Fitting an antibody to an ArsR-type protein

How does an antibody grip a surface where small nonpolar patches lie among charged side chains? It has to cover the patches without stranding a charge away from water or a polar partner. That is the problem posed by this site on an HTH arsR-type domain-containing protein from unclassified Chloroflexota.

The target sequence: MNGYRWLAKRMKALGHPVRLEIVEVLATEGESCVCHLEARLGLRQANISQHLSRLREAGLVTDRREGLNVYYSLADEHVPSLLAEGRRGMPRGMAPARRRTKGACPCPRCAHEARKARVTPLRIASQDGMH

The starting antibody Fv: VH: QVQLQQSGTELVMPGASVKMSCKASGYTFTLYIMHWVKQRPGQGLEWIGSIYALLDVISHNEKFKGKATLTVDESSSTAYMQLSSLTSEDSAVYFCSRSTVKDFVLDYWGQGTSVTVSS VL: DIVLTQSPAILSVSPGERVSFSCRASQNVGSTLHWYQQRTNESPRLIIKYASTLESGIPSRFSGSGSGTDFTLSINSVESEDIADYYCQQNVSLTWTFGGGTKLELK

Backbone model:
């Protein structure tokens, strides 16, 4: 396969705001089930599953099954670099991603978070800087 | 060859602050997440927090918010942790360790920085 | 926080014996549980990731099993270089936690 065909496939798959947000959640929070991503992004399961399928087909995420749950993670450490470099051109003051919402997901992460009754904004941490 | 080289032993007074370093080599610094872990004698291991330079993300164990401040200098591939308002409870060995964004496991560790808070 | 309880606190064995280390989680962590070895005056070293996956460079005498809340690390024939403290660790929750450790020593 031509190296640019491989690269173009990955970049095309990242060409969607929901898929960029999924990559950011996976890069910062670790492997996630569909219901965790639903809760984080405020989108329906079918929508999230469709985007995950496109990311998987492009080789950007992998999955594993554990009982009734399917968990997704990033395929390699270079995937977030595409997001980070693209963000360098973002105009100052552009709004961050949507707020994290409480989920009804029974996975260990979502159940633990709901019990804490706390909301951590997903995008504010990425703007806190390196200082 | 991946290496995490930590700064040397600190003997400090109660109430002071200390800032320690973790210099990374052998890999692309921003592609990996840097973590800090505390180990008191006989107390096991306690996760303090992490910093992901590429996306400017800092995470803390709630217990260490206000105690530990995490920063990086990308140009020198160095992570820093500052501990403030030191008490005897802060006497410990502090490790840096890195993780990937693929599996989030702590695959390489620094040698540790020993901090002793004494009167 | 998810509490990881390791038992026993100390395992005393002779070289060549099989040993098992137990780690029990206070909540379901799936397979997201990792094992570290720490020899005296050394840093921790990753040995098993995701309950059962052996880290590159770790001898095949080490193995891991379990899921959910009950996990086991095993050494099928203990060697003197295996004398260390062993810790389990979970990162399914926002706050990462370690078990209290099990010390492996020679009789």
């Amino acid at each position: 396969m031509n190296g640019y065909r491989w690269l173009a496939k990955r970049m095309k798959a990242l060409g969607h705001p929901v898929r960029l947000e999924i990559v950011e959640v996976l890069a910062t929070e670790g492997e996630s089930c569909v219901c965790h991503l639903e809760a984080r992004l405020g989108l329906r399961q079918a929508n999230i599953s469709q985007h995950l399928s496109r990311l998987r087909e492009a080789g950007l995420v992998t999955d594993r099954r554990e009982g009734l749950n399917v968990y997704y993670s990033l395929a390699d450490e270079h995937v977030p670099s595409l997001l980070a470099e693209g963000r360098r051109g973002m105009p100052r003051g552009m709004a961050p991603a949507r707020r994290r919402t409480k989920g009804a997901c029974p996975c260990p992460r979502c159940a633990h978070e709901a019990r804490k009754a706390r909301v951590t904004p997903l995008r504010i941490a990425s703007q806190d800087g390196m200082h | 060859q991946v290496q995490l080289q930590q700064s040397g032993t600190e003997l400090v007074m109660p109430g002071a602050s200390v800032k320690m370093s973790c210099k990374a080599s052998g890999y692309t610094f921003t592609l990996y997440i840097m973590h800090w872990v505390k180990q008191r004698p006989g107390q096991g291991l306690e996760w303090i927090g992490s910093i992901y330079a590429l996306l400017d993300v800092i995470s803390h164990n709630e217990k260490f918010k206000g105690k530990a401040t995490l920063t990086v200098d990308e140009s020198s591939s160095t992570a820093y942790m500052q501990l403030s308002s030191l008490t005897s409870e802060d006497s410990a060995v502090y490790f840096c360790s890195r993780s990937t964004v693929k599996d989030f496991v702590l695959d390489y560790w620094g040698q540790g920085t020993s901090v002793t808070v004494s009167s | 926080d998810i509490v990881l309880t390791q038992s026993p606190a100390i395992l005393s064995v002779s070289p060549g014996e099989r040993v098992s280390f137990s780690c029990r989680a206070s909540q379901n962590v799936g397979s997201t549980l990792h094992w570290y070895q720490q020899r005296t005056n050394e840093s921790p070293r990753l040995i098993i990731k995701y309950a059962s996956t052996l880290e590159s460079g770790i001898p095949s005498r080490f193995s891991g099993s379990g899921s959910g809340t009950d996990f086991t690390l095993s050494i099928n024939s203990v060697e003197s270089e295996d004398i260390a403290d062993y810790y389990c660790q979970q990162n399914v929750s926002l706050t990462w936690t370690f078990g209290g450790g099990t010390k492996l020593e020679l009789k």

Every structure and outcome here is computed, and none is measured at the bench. Binder residues carry VH or VL, unprefixed residues are the target's, and numbering runs sequentially along each chain. Each step makes one or more swaps in the running best, and only improvements are carried forward.

Is VH I33W likely to make the binder stickier? Yes, it is predicted to be far stickier, and it becomes the running best. Isoleucine at this CDR-H1 position only grazes A27, whereas tryptophan hydrogen-bonds to the A27 backbone and lies against T28. Its broad ring and NH donor seem to suit this helix, outweighing lost packing between VL L94 and E113.

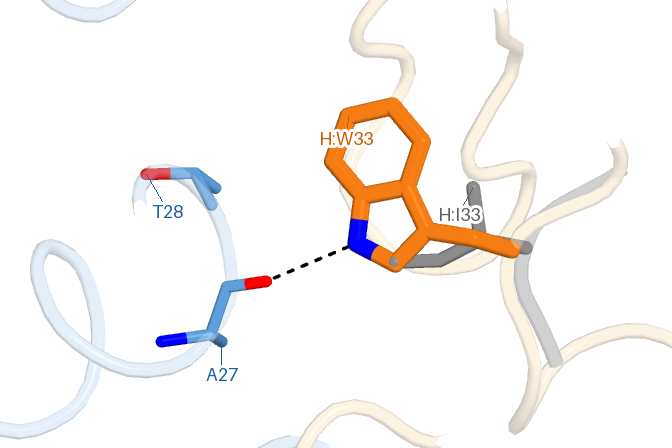
VH I33W beside A27 and T28, with the old side chain gray, the new one orange and target residues blue. In every panel, a dashed line is a polar contact in that particular model; the text goes by what most predictions agree on, which may be fewer bonds.

Does VL T32V gain or lose affinity? Neither; predicted affinity is about the same. In the running best, this CDR-L1 threonine only brushes E31, R64 and E66. The similarly sized valine still brushes E31 and R64, so the hydroxyl appears dispensable.

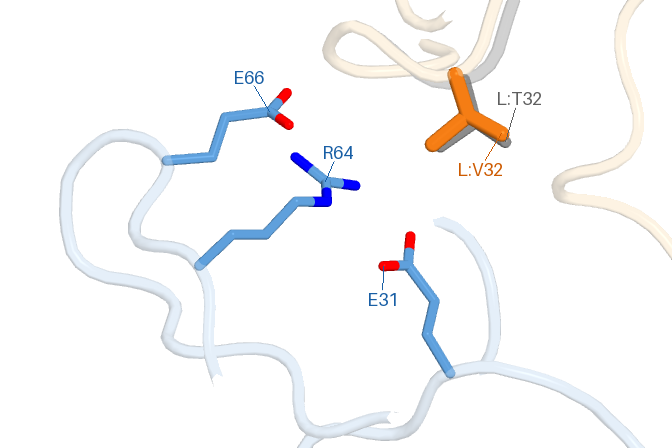
VL T32V with E31, R64 and E66.

How does VH L31H compare with the running best? It matches it closely in predicted affinity. Histidine keeps the CDR-H1 leucine's packing against E77 and H78 and also reaches S81, while VL T95 gains a hydrogen bond to K116. Extra contact need not mean a better design.

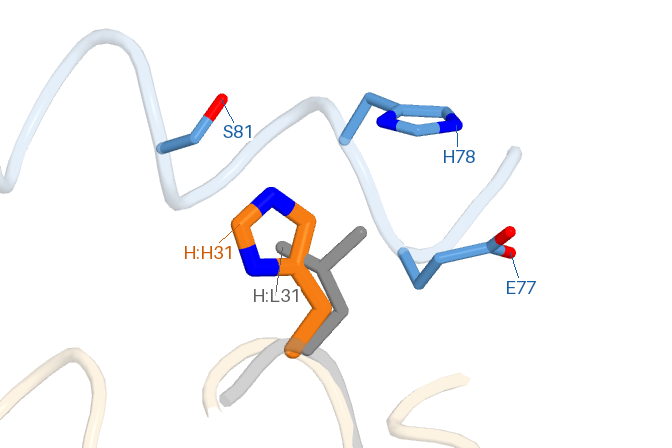
VH L31H with E77, H78 and S81.

What does VH L31Y/K102R with VL T32V do to binding? It leaves modelled binding much as it is. Tyrosine adds contact with S81, the CDR-H3 arginine trades packing against L74 for a salt bridge to E77, and valine remains peripheral. The cost of drawing charges out of water may offset the bridge.

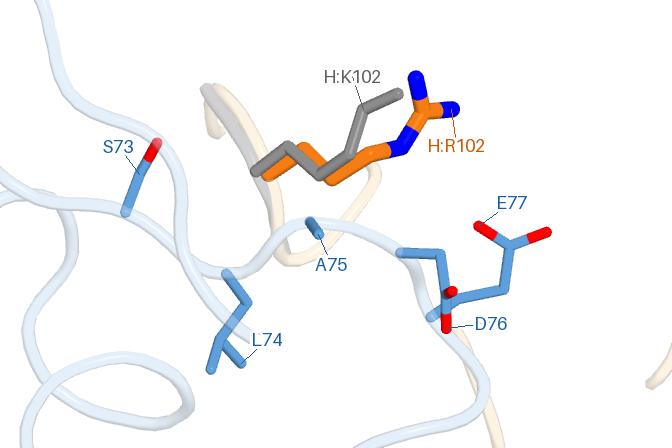
VH K102R with target residues S73 to E77.

Is VL S31D/T32Q/L94H likely to tighten the grip? No, the predicted grip is about unchanged. Aspartate gives up serine's hydrogen bonds to E66 and pairs with R64, but sits near the negative E31 and E66, so attraction and repulsion may cancel. Glutamine hydrogen-bonds to E31, and histidine hardly meets E113. The binder also shifts, and VL Q27 comes against R115.

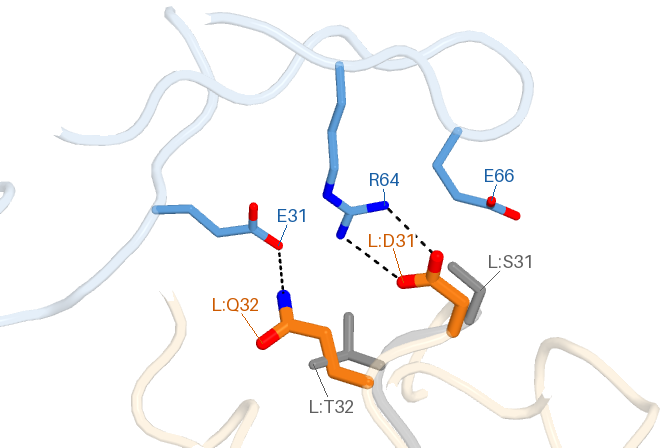
VL S31D/T32Q with E31, R64 and E66.

Does VH W33I/A53S with VL T32V gain or lose affinity? It loses predicted affinity, despite a new salt bridge from VH K102 to E77. Isoleucine forfeits the A27 backbone bond and the T28 packing, while VH position 53 makes no steady contact either way. Since the tryptophan helps on its own and VL T32V alone is neutral, the missing ring is the likeliest cause.

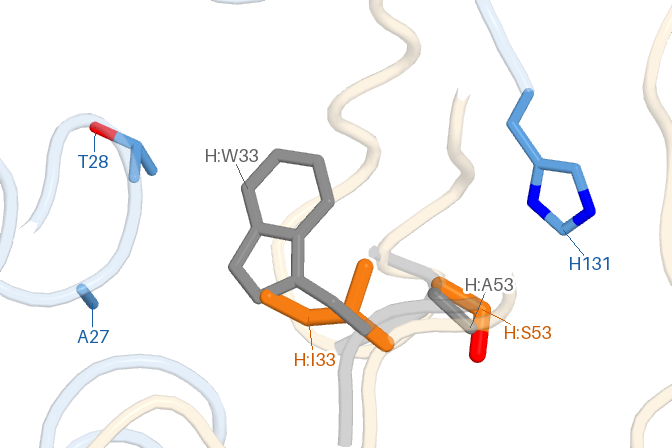
VH W33I/A53S with A27, T28 and H131.

How does VH L31A/F104Y with VL V92S measure up? Its predicted binding falls far short of the running best. Beforehand, VH L31 rests against E77 and H78, VH F104 covers A27, T28 and G30, and VL V92 meets P108 and R109. The variant cannot be placed reliably, so contacts cannot tell us which swap is responsible.

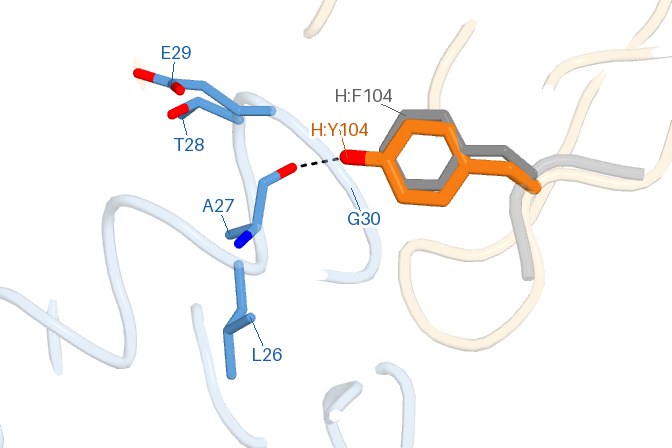
VH F104Y with target residues L26 to G30.

How does VH K102W with VL V29F/T32Y change binding? It sharply erodes predicted binding. Tryptophan meets D76 and E77 but abandons lysine's contacts with L74 and A75. In CDR-L1, phenylalanine only skims the target, while tyrosine bonds to E31 and leans on R109. Elsewhere, VH V101 loses its packing with E77, and VL Y50 with R64. The added bulk may disturb the fit, though no single swap can be blamed.

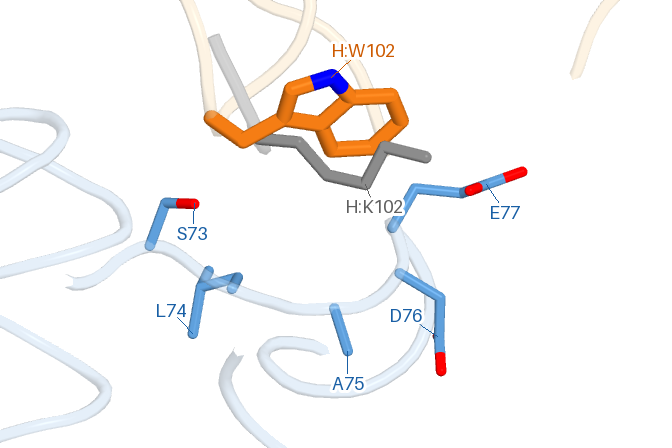
VH K102W with target residues S73 to E77.

Is VH K102R alone likely to make the binder stickier? No, little change is predicted. Arginine again keeps A75 and D76, releases L74 and forms a salt bridge with E77. Either long, positive side chain seems to suit this acidic loop.

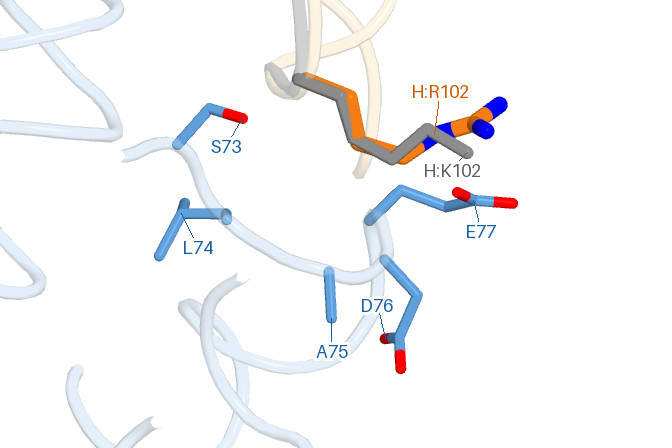
VH K102R with target residues S73 to E77.

Does VH Y32F raise or lower affinity? Neither; computed affinity holds about level. Removing this CDR-H1 hydroxyl removes a hydrogen bond to E77, but the ring still rests there. Water may serve the glutamate just as well.

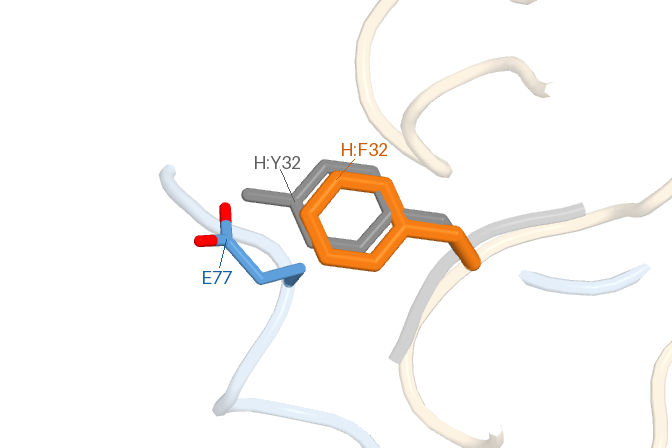
VH Y32F with E77.

Where does VL Y50A stand against the running best? It is a close match in predicted affinity. Alanine loses the CDR-L2 ring's packing against E31 and R64, the binder shifts, and VL L94 regains E113. That rearrangement may compensate, or the ring may contribute little.

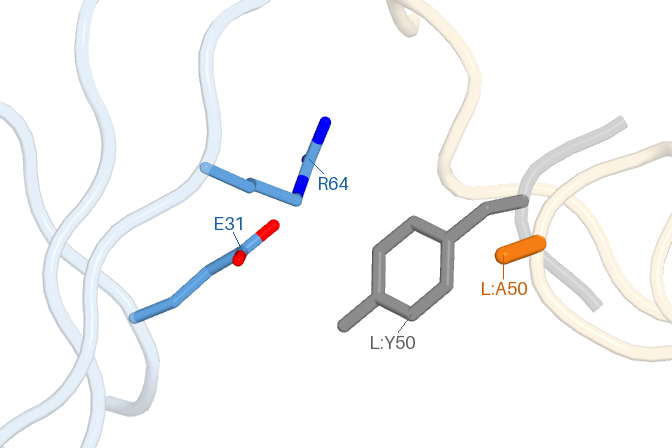
VL Y50A with E31 and R64.

What happens to binding with VH V101K and VL V29D/S93L? Predicted binding drops steeply. In the running best, VH V101 nestles against A27, L74 and E77, VL V29 grazes P108, and VL S93 meets H112. No dependable arrangement emerges for the variant. Putting lysine's charge against nonpolar A27 and L74 could be costly, but the VL swaps may matter too.

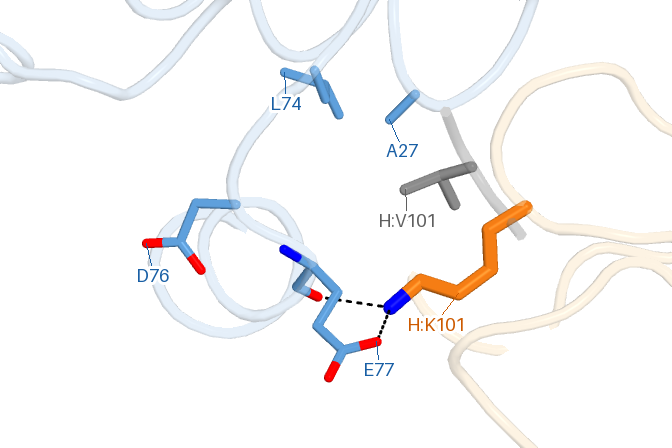
VH V101K with A27, L74, D76 and E77.

Is VH V57S/T100S with VL W96P likely to make the binder stickier? Yes, it is predicted to be stickier, and all three swaps enter the running best. In CDR-H3, VH S100 touches and hydrogen-bonds to E77, where threonine has no steady contact. VH position 57 still only grazes T28, and VL position 96 makes no lasting contact before or after. VH K102 gains packing with E77, and VL L94 with E29. The loops may settle differently, but the credit belongs to the set.

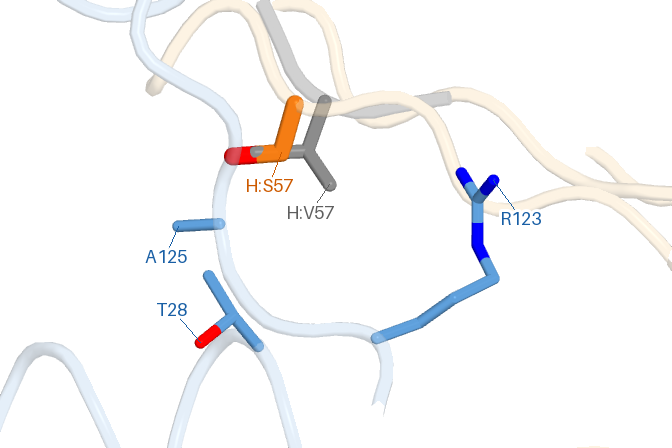
VH V57S with T28, R123 and A125.

Does VL L94V gain or lose affinity? Neither; it is predicted to be about level with the new running best. The CDR-L3 leucine lies against E29 and E113, while the shorter valine scarcely reaches E113, suggesting that this packing matters little.

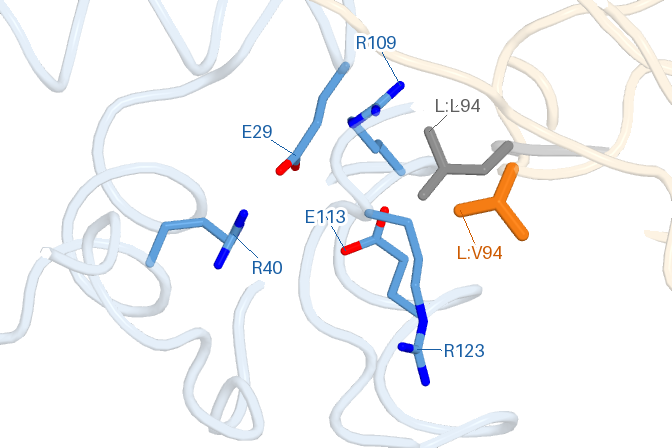
VL L94V with E29, R109 and E113.

How does VH Y32M/D56N/F104Y compare with the running best? It falls short in predicted affinity. Methionine keeps the E77 contact, but asparagine loses aspartate's contact with H131. The new tyrosine bonds to the L26 backbone and covers G30 and E31, leaving A27 and T28. Both variants containing VH F104Y fare worse, which casts suspicion on it without isolating it.

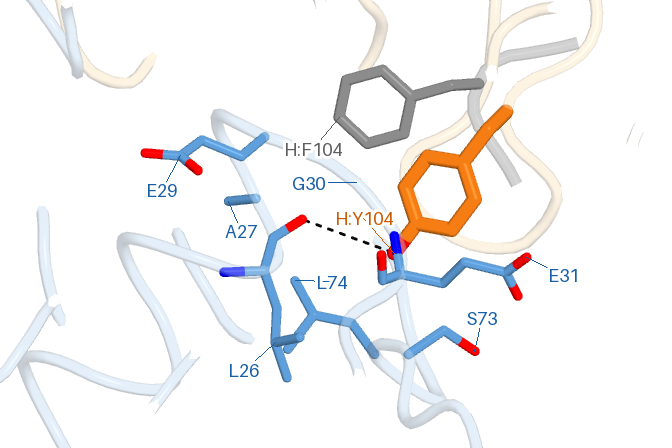
VH F104Y with L26, A27, G30 and E31.

What does VL L94H do to binding? It leaves modelled binding about as it is. Histidine lies against E29 and E113 just as leucine does, another sign of a tolerant position.

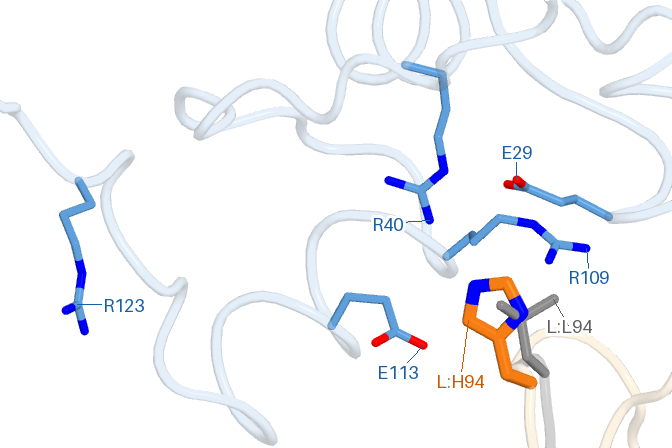
VL L94H with E29, R109 and E113.

Is VH S100T/K102I with VL G30R likely to strengthen the hold? No, it is predicted to stay about the same. Both VH positions lose E77, though isoleucine keeps A75 and D76. Arginine bonds to Y71 but approaches the positive R109. That residue trades VL V92 for VL L94, while VL I2 loses H112 and VL Q27 loses its bond to R115. Gains and losses may balance.

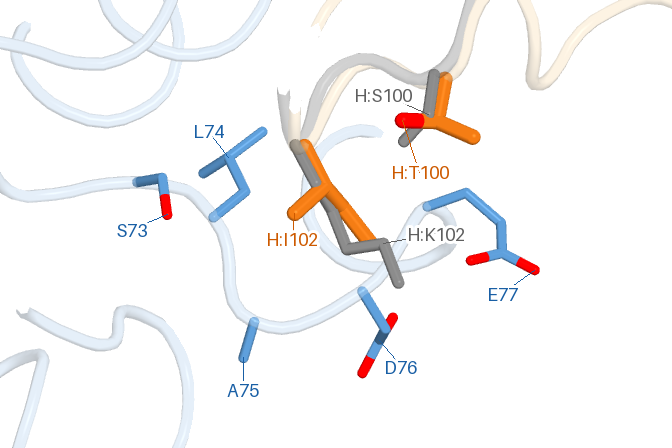
VH S100T/K102I with target residues S73 to E77.

The best design overall carries VH I33W/V57S/T100S and VL W96P. It is predicted to bind far better than the start, with moderate confidence in its modelled interface.

Its sequence: VH: QVQLQQSGTELVMPGASVKMSCKASGYTFTLYWMHWVKQRPGQGLEWIGSIYALLDSISHNEKFKGKATLTVDESSSTAYMQLSSLTSEDSAVYFCSRSSVKDFVLDYWGQGTSVTVSS VL: DIVLTQSPAILSVSPGERVSFSCRASQNVGSTLHWYQQRTNESPRLIIKYASTLESGIPSRFSGSGSGTDFTLSINSVESEDIADYYCQQNVSLTPTFGGGTKLELK

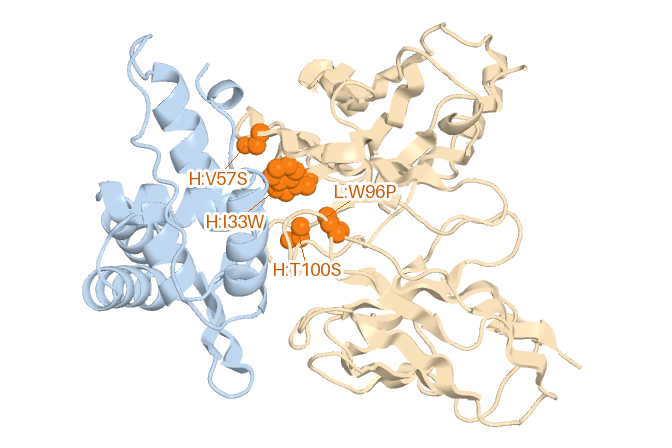
The whole final complex, with the target pale blue, the binder pale orange, and the side chains of VH I33W/V57S/T100S and VL W96P as orange spheres.

So what does this target want? The predictions most clearly favor tryptophan at VH 33, offering a donor to the A27 backbone and a ring to T28. They also favor VH S57, VH S100 and VL P96 as a group, with VH S100 reaching E77. The best design keeps nonpolar VH V101 and VH F104 around A27, and VH L54 and VH L55 against the helix bearing A84, although those leucines go untested.

Beside the acidic loop, lysine and arginine serve equally at VH 102, and isoleucine passes in one combination, so charge there may be optional. VH 31, VH 32, VL 32, VL 50 and VL 94 each tolerate a change. The predictions argue against removing VH W33 and, more tentatively because those swaps come in groups, against a charge at VH 101, a hydroxyl on VH F104, or large rings added at VH 102 and in CDR-L1. They favor a close fit around A27 over simply collecting salt bridges.